Nanobody variants against a human cubilin CUB domain

The target is a CUB domain of human cubilin.

Target sequence: CGGFLRTGDAPVFLFSPGWPDSYSNRVDCTWLIQAPDSTVELNILSLDIESHRTCAYDSLVIRDGDNNLAQQLAVLCGREIPGPIRSTGEYMFIRFTSDSSVTRAGFNASFHKS

Starting nanobody, numbered sequentially along the chain: EVQLLESGGGEVQPGGSLRLSCAASGFSVSDYPMSWYRQAPGKQREWVSIIIINGTTVYAESVKGRFTISRDNAKNTLYLQMSSLRAEDTAVYYCARNDIRGYYLVLDTNVAYWGQGTLVTVKP

The two are predicted to dock like this:
Amino acid sequence: CGGFLRTGDAPVFLFSPGWPDSYSNRVDCTWLIQAPDSTVELNILSLDIESHRTCAYDSLVIRDGDNNLAQQLAVLCGREIPGPIRSTGEYMFIRFTSDSSVTRAGFNASFHKS
Amino acid sequence: EVQLLESGGGEVQPGGSLRLSCAASGFSVSDYPMSWYRQAPGKQREWVSIIIINGTTVYAESVKGRFTISRDNAKNTLYLQMSSLRAEDTAVYYCARNDIRGYYLVLDTNVAYWGQGTLVTVKP
């Protein structure tokens, strides 16, 4: 699961595996988002990921760049929906992981170039 | 057989309101993302609004605050309530059922079924 996606002015939508049903255990999905010559704005539309104070079990991690070593913009779990998340360059890296137990409805999100 | 039948188009003065309807058959409107698109004369079809399976709605910037998408699952019908209409809203409006491709949806390309369209004319 995952992929490389380009965006323009119209939004593109992302979903956790199985959405709107619960995601599976041991999921590891990676998306690389590109807004050519622009920046990426990500909007979380629904969020229901296994809760933990540091998101150590299941998590949705958003990074400012094109790889898993880029600076974190957000680490999400639980149900609290953040405001818009923006990259500083043309790439945003998104990774969703789940551990061996406890699954929830997951997430859906939209992104567009900003 | 999947069918989408739009209605409710017509002529309206600037600032006026219209409600478009899309009666669906062959599937339940609650099971798929459903959207409205429009095509003005001489222009490409553009996305207007979508309602996603969980009820979340998203709008094109040009219609935010003026248009409202909704659905009535008991009547299997999708609606677009348009208000504060402007001359640039003149177009043929199309109802659509979107196609989720695994873990994403691209609005410009992922349409499984189109309606035949209903004309909205906003007088100058």

All structures here are computer models, and every effect on binding is predicted from them rather than measured.

The first step makes the change T56N in the binder's CDR2, where threonine rests against target L45. The predicted binding call for T56N is a gain, and this variant becomes the template, the design on which further changes are made. Asparagine meets the same leucine, so the contacts do not explain the improvement.

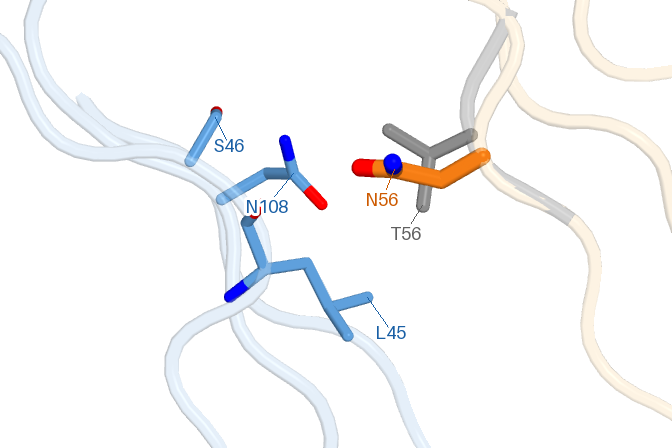
T56N beside target L45, S46 and N108, with the old side chain in gray, the new one in orange and target residues in blue. In every panel, a dashed line is a polar contact in that particular model; some don't hold up in repeat predictions, and the text doesn't count them.

The next step, N56M, replaces that asparagine on target L45 with methionine. In the model, this change greatly weakens binding, and N56 stays. The variant cannot be placed reliably on the target, so its contacts are unknown. The site may suit a short polar side chain better than a long nonpolar one.

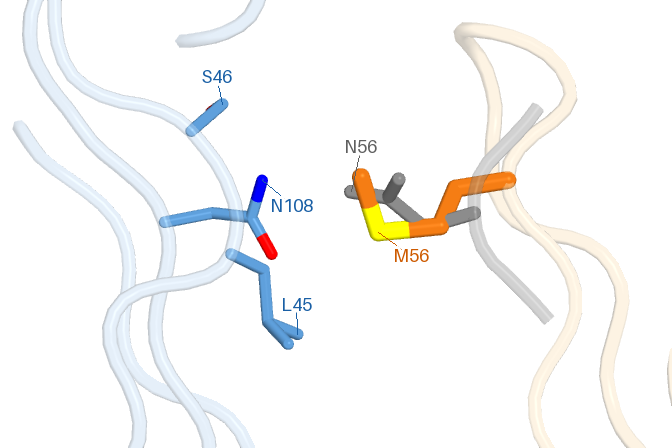
N56M with target L45, S46 and N108.

The binder is then changed by I52L, at a CDR2 isoleucine that touches target F13 and W19. What follows for predicted binding is enhancement, and L52 joins the template. Leucine stays on F13 but no longer reaches W19. Since the two side chains are the same size, moving the branch away from the backbone probably gives a more comfortable fit.

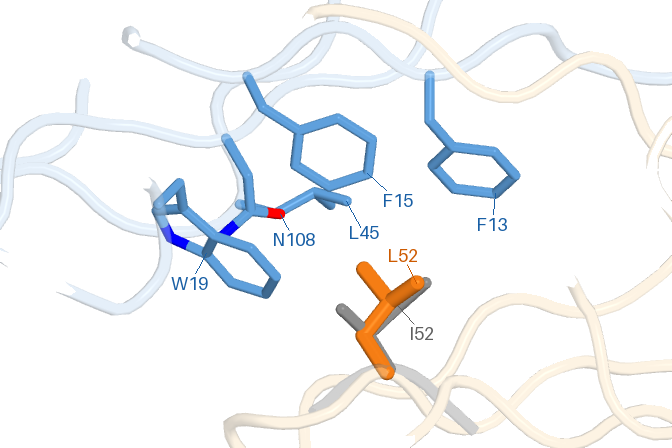
I52L among target F13, F15, W19, L45 and N108.

In CDR3, I100A shortens a side chain that lies against target F15 and W19 in this template. The mutation compromises predicted affinity and is dropped. Alanine has no lasting contact with the target, while binder I53 loses target W19 and binder Y103 loses target W31. The isoleucine's bulk seems both to cover the aromatic rings and to support the packing around it.

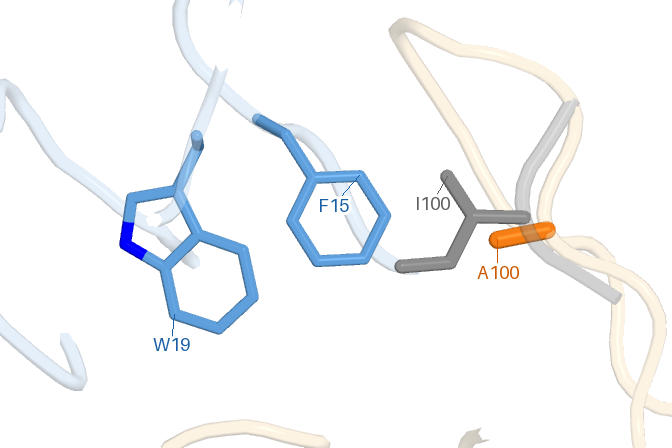
I100A with target F15 and W19.

Back in CDR2, I53M alters the residue that sits on the target loop at W19 and P20. With I53M in place, modelled binding is about the same as for the template, which keeps I53. Methionine holds both partners, although binder I100 slips off target W19. A flexible hydrophobic chain can apparently stand in here without adding anything.

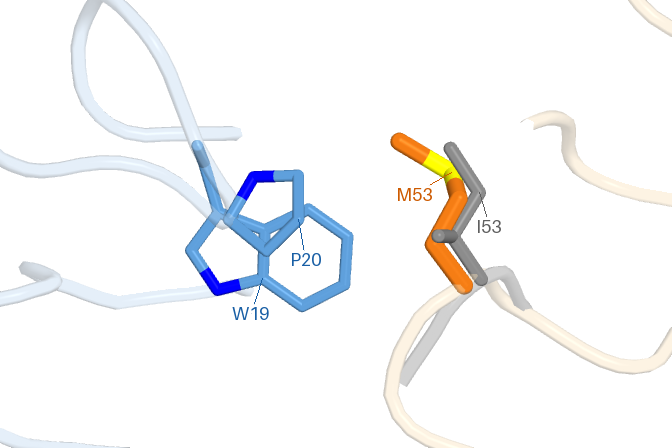
I53M next to target W19 and P20.

I50F puts an aromatic ring where a CDR2 isoleucine meets target F13. According to the prediction, it makes the binder far worse at holding the target, so I50 remains. No dependable bound arrangement emerges. Crowding is a plausible cause, because binder L52, V58, L105 and L107 already gather around the same target ring.

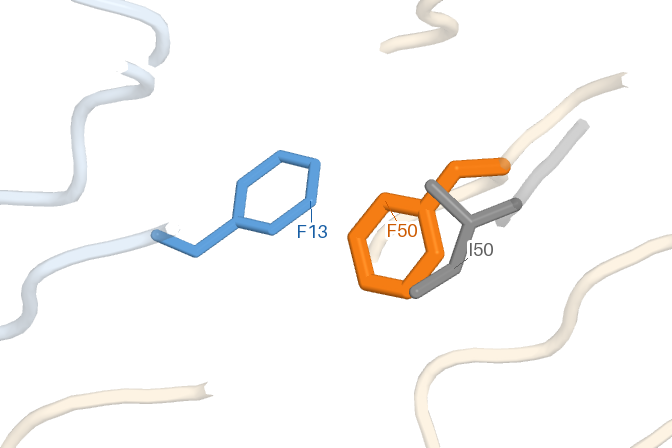
I50F beside target F13.

V106R replaces a CDR3 valine that only grazes target V12. The computed call for binding is a gain, and R106 is carried forward. Arginine settles against V12 and forms a hydrogen bond to the backbone of target R6. Its length probably lets it do both, with the hydrocarbon stem supplying the packing and the tip donating to a backbone carbonyl.

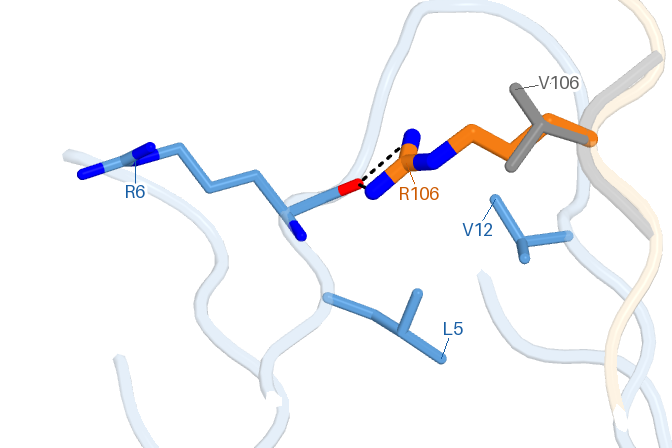
V106R near target L5, R6 and V12.

R106D reverses the charge of that arginine, which engages target V12 and the R6 backbone. This change is expected to weaken binding, and the template keeps R106. Aspartate still touches V12 but loses the hydrogen bond. Elsewhere, binder W47 picks up target A10 and binder I100 loses target W19. A short side chain with no donor is probably a poor substitute at the target backbone.

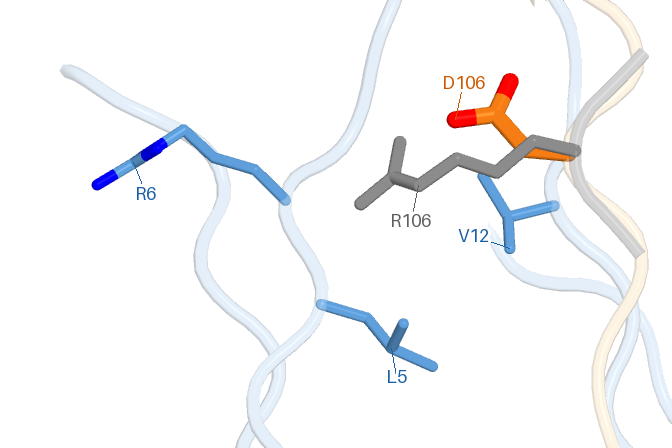
R106D with target L5, R6 and V12.

The binder is next changed by I100L, which reshapes the CDR3 side chain lying on target F15 and W19. What follows is a large predicted impairment, and I100 stays. Leucine retains F15 but misses W19. Hydrophobic bulk alone appears insufficient here, though that lost contact hardly explains why leucine fares worse than alanine. The same exchange helps at binder position 52, so its value depends on the site.

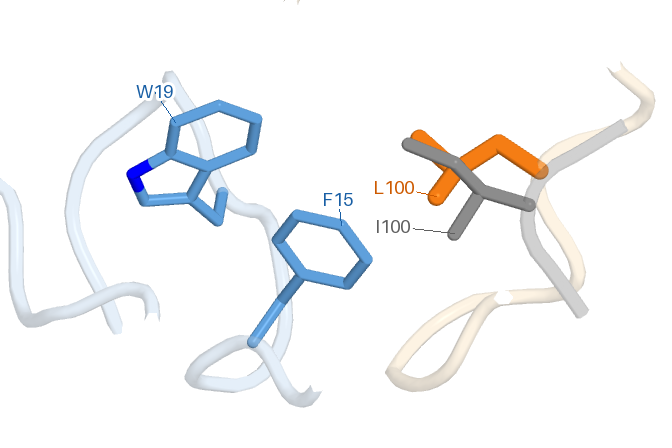
I100L beside target F15 and W19.

I100V keeps the branching of the isoleucine on target F15 and W19 but removes one carbon. The mutation lowers computed affinity and is set aside. Valine reaches only F15. Binder I53 also loses target W19, and binder N56 loses both target L45 and a hydrogen bond it makes to target N108 in the template. Taken with alanine and leucine, this suggests that spanning both rings takes isoleucine's length as well as its shape.

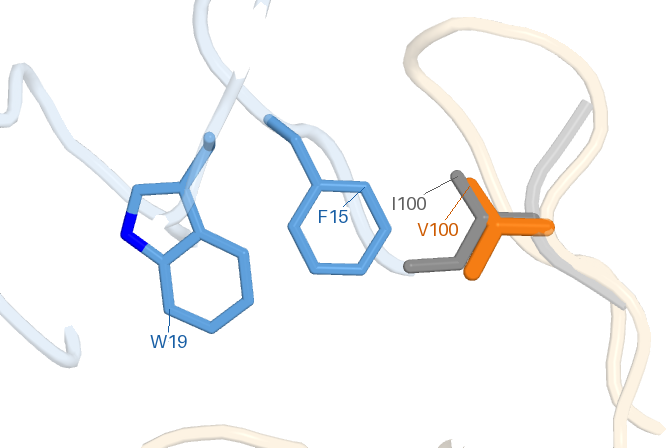
I100V next to target F15 and W19.

N54V swaps a polar CDR2 residue touching target W19 for a branched, nonpolar one. With N54V in place, predicted binding is far weaker than for the template, so N54 is retained. Valine still meets W19, while binder N56 gains a hydrogen bond to the target L45 backbone and binder R106 comes off target V12. These shifts do not readily account for so large a loss. Asparagine may allow a loop turn that valine resists.

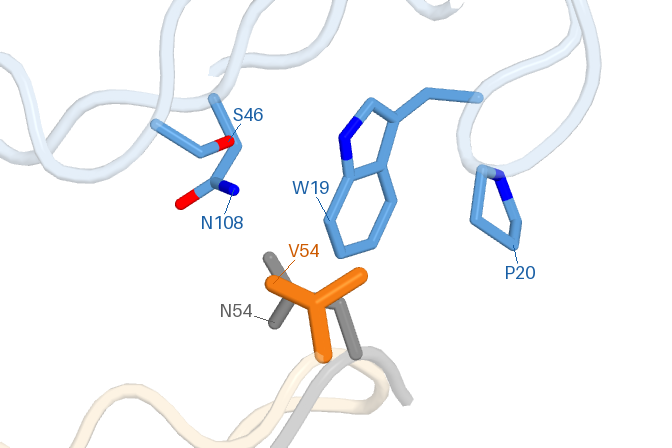
N54V among target W19, P20, S46 and N108.

R106H puts histidine in place of the CDR3 arginine that lies along target V12 and bonds to the R6 backbone. According to the prediction, the binder becomes worse at holding the target, and arginine stays. Like aspartate, histidine keeps V12 without making the hydrogen bond. Histidine can act as a donor, so reach is the likely limitation.

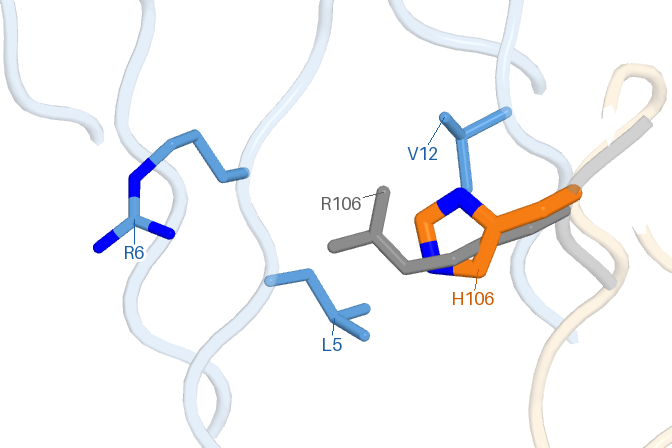
R106H near target L5, R6 and V12.

I53V trims the CDR2 isoleucine resting on target W19 and P20. The modelled binding call is a loss, leaving the template unchanged. Valine only brushes the two residues. Given that methionine is tolerated, the position seems to need enough length to press against this loop.

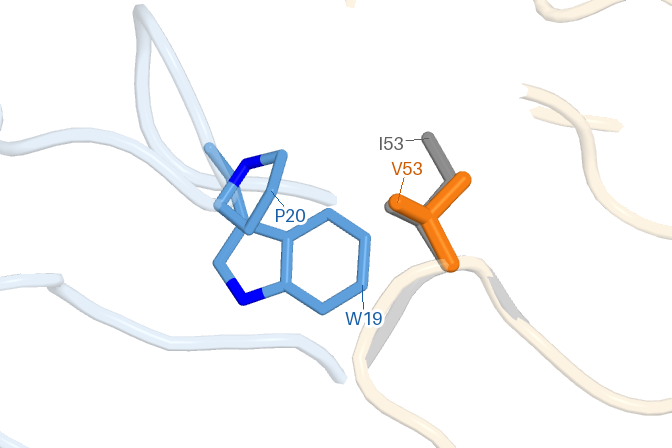
I53V with target W19 and P20.

I53T brings a hydroxyl group to the same position, where isoleucine covers target W19 and P20. This change weakens predicted binding and is not kept. Threonine makes only glancing contact with either residue. It resembles valine in size and in result, which points to lost reach more than to added polarity.

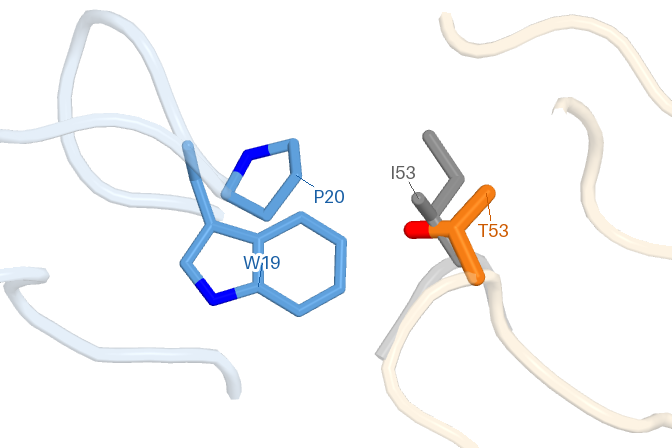
I53T beside target W19 and P20.

In CDR3, the binder is changed by Y103R. The tyrosine lies against target C1 and W31, and its backbone forms a hydrogen bond with that of target F15. The expected result for binding is impairment, so Y103 remains. Arginine preserves the backbone pairing and adds a hydrogen bond to the target W19 backbone, but gives up C1 and W31. The new bond apparently does not repay the lost ring packing.

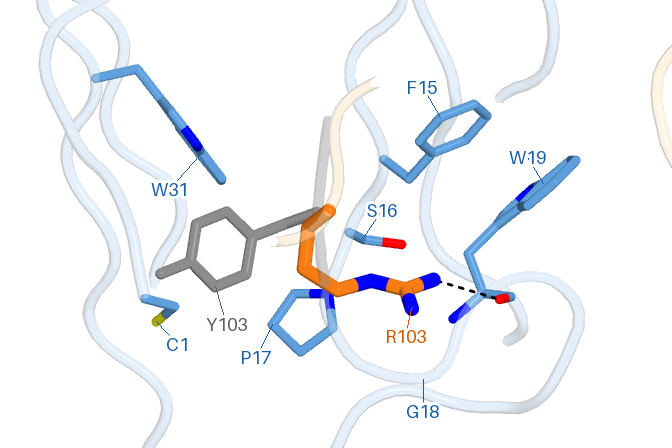
Y103R with target C1, W31 and the stretch from F15 to W19.

L52W enlarges the CDR2 leucine that contacts target F13. The mutation severely compromises predicted affinity, and L52 is kept. The modelling gives no trustworthy placement of this binder. As with phenylalanine at binder position 50, a bulky ring probably cannot fit among the side chains around target F13.

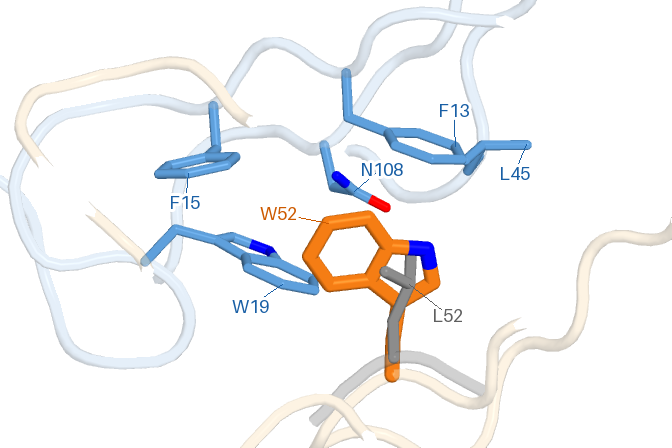
L52W among target F13, F15, W19, L45 and N108.

The best design overall carries I52L, T56N and V106R. It is predicted to bind far better than the start, and its interface is modelled with confidence.

Final sequence: EVQLLESGGGEVQPGGSLRLSCAASGFSVSDYPMSWYRQAPGKQREWVSIILINGNTVYAESVKGRFTISRDNAKNTLYLQMSSLRAEDTAVYYCARNDIRGYYLRLDTNVAYWGQGTLVTVKP

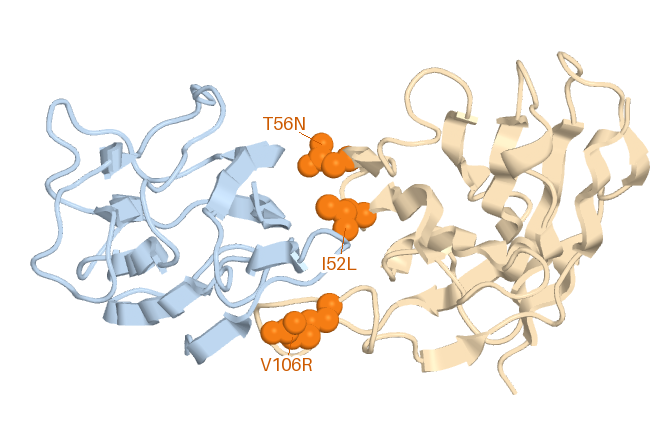
The final complex, with the target in pale blue, the binder in pale orange and side chains that differ from the start as orange spheres.

The predictions favor a binder that fits closely around the target's aromatic residues F13, F15 and W19. Binder I50, L52, V58, L105 and L107 surround F13 with aliphatic side chains, and leucine is the best of those tried at 52. Binder position 100 favors isoleucine, which spans F15 and W19. On the target loop at W19 and P20, binder position 53 needs the reach of isoleucine or methionine, and 54 does much better as asparagine than as valine.

Around this core, binder Y103 and L105 pair backbone to backbone with target F15 and F13, while binder W47 and Y104, neither of them varied, rest on target P11 and L5. The models favor tyrosine at 103 against target C1 and W31, asparagine at 56 beside target L45 and N108, and a long donor, arginine, at 106 to reach the target R6 backbone. They argue against aromatic bulk at binder positions 50 and 52, methionine at 56, shorter side chains at 53 and 106, and trimming or rebranching the isoleucine at 100.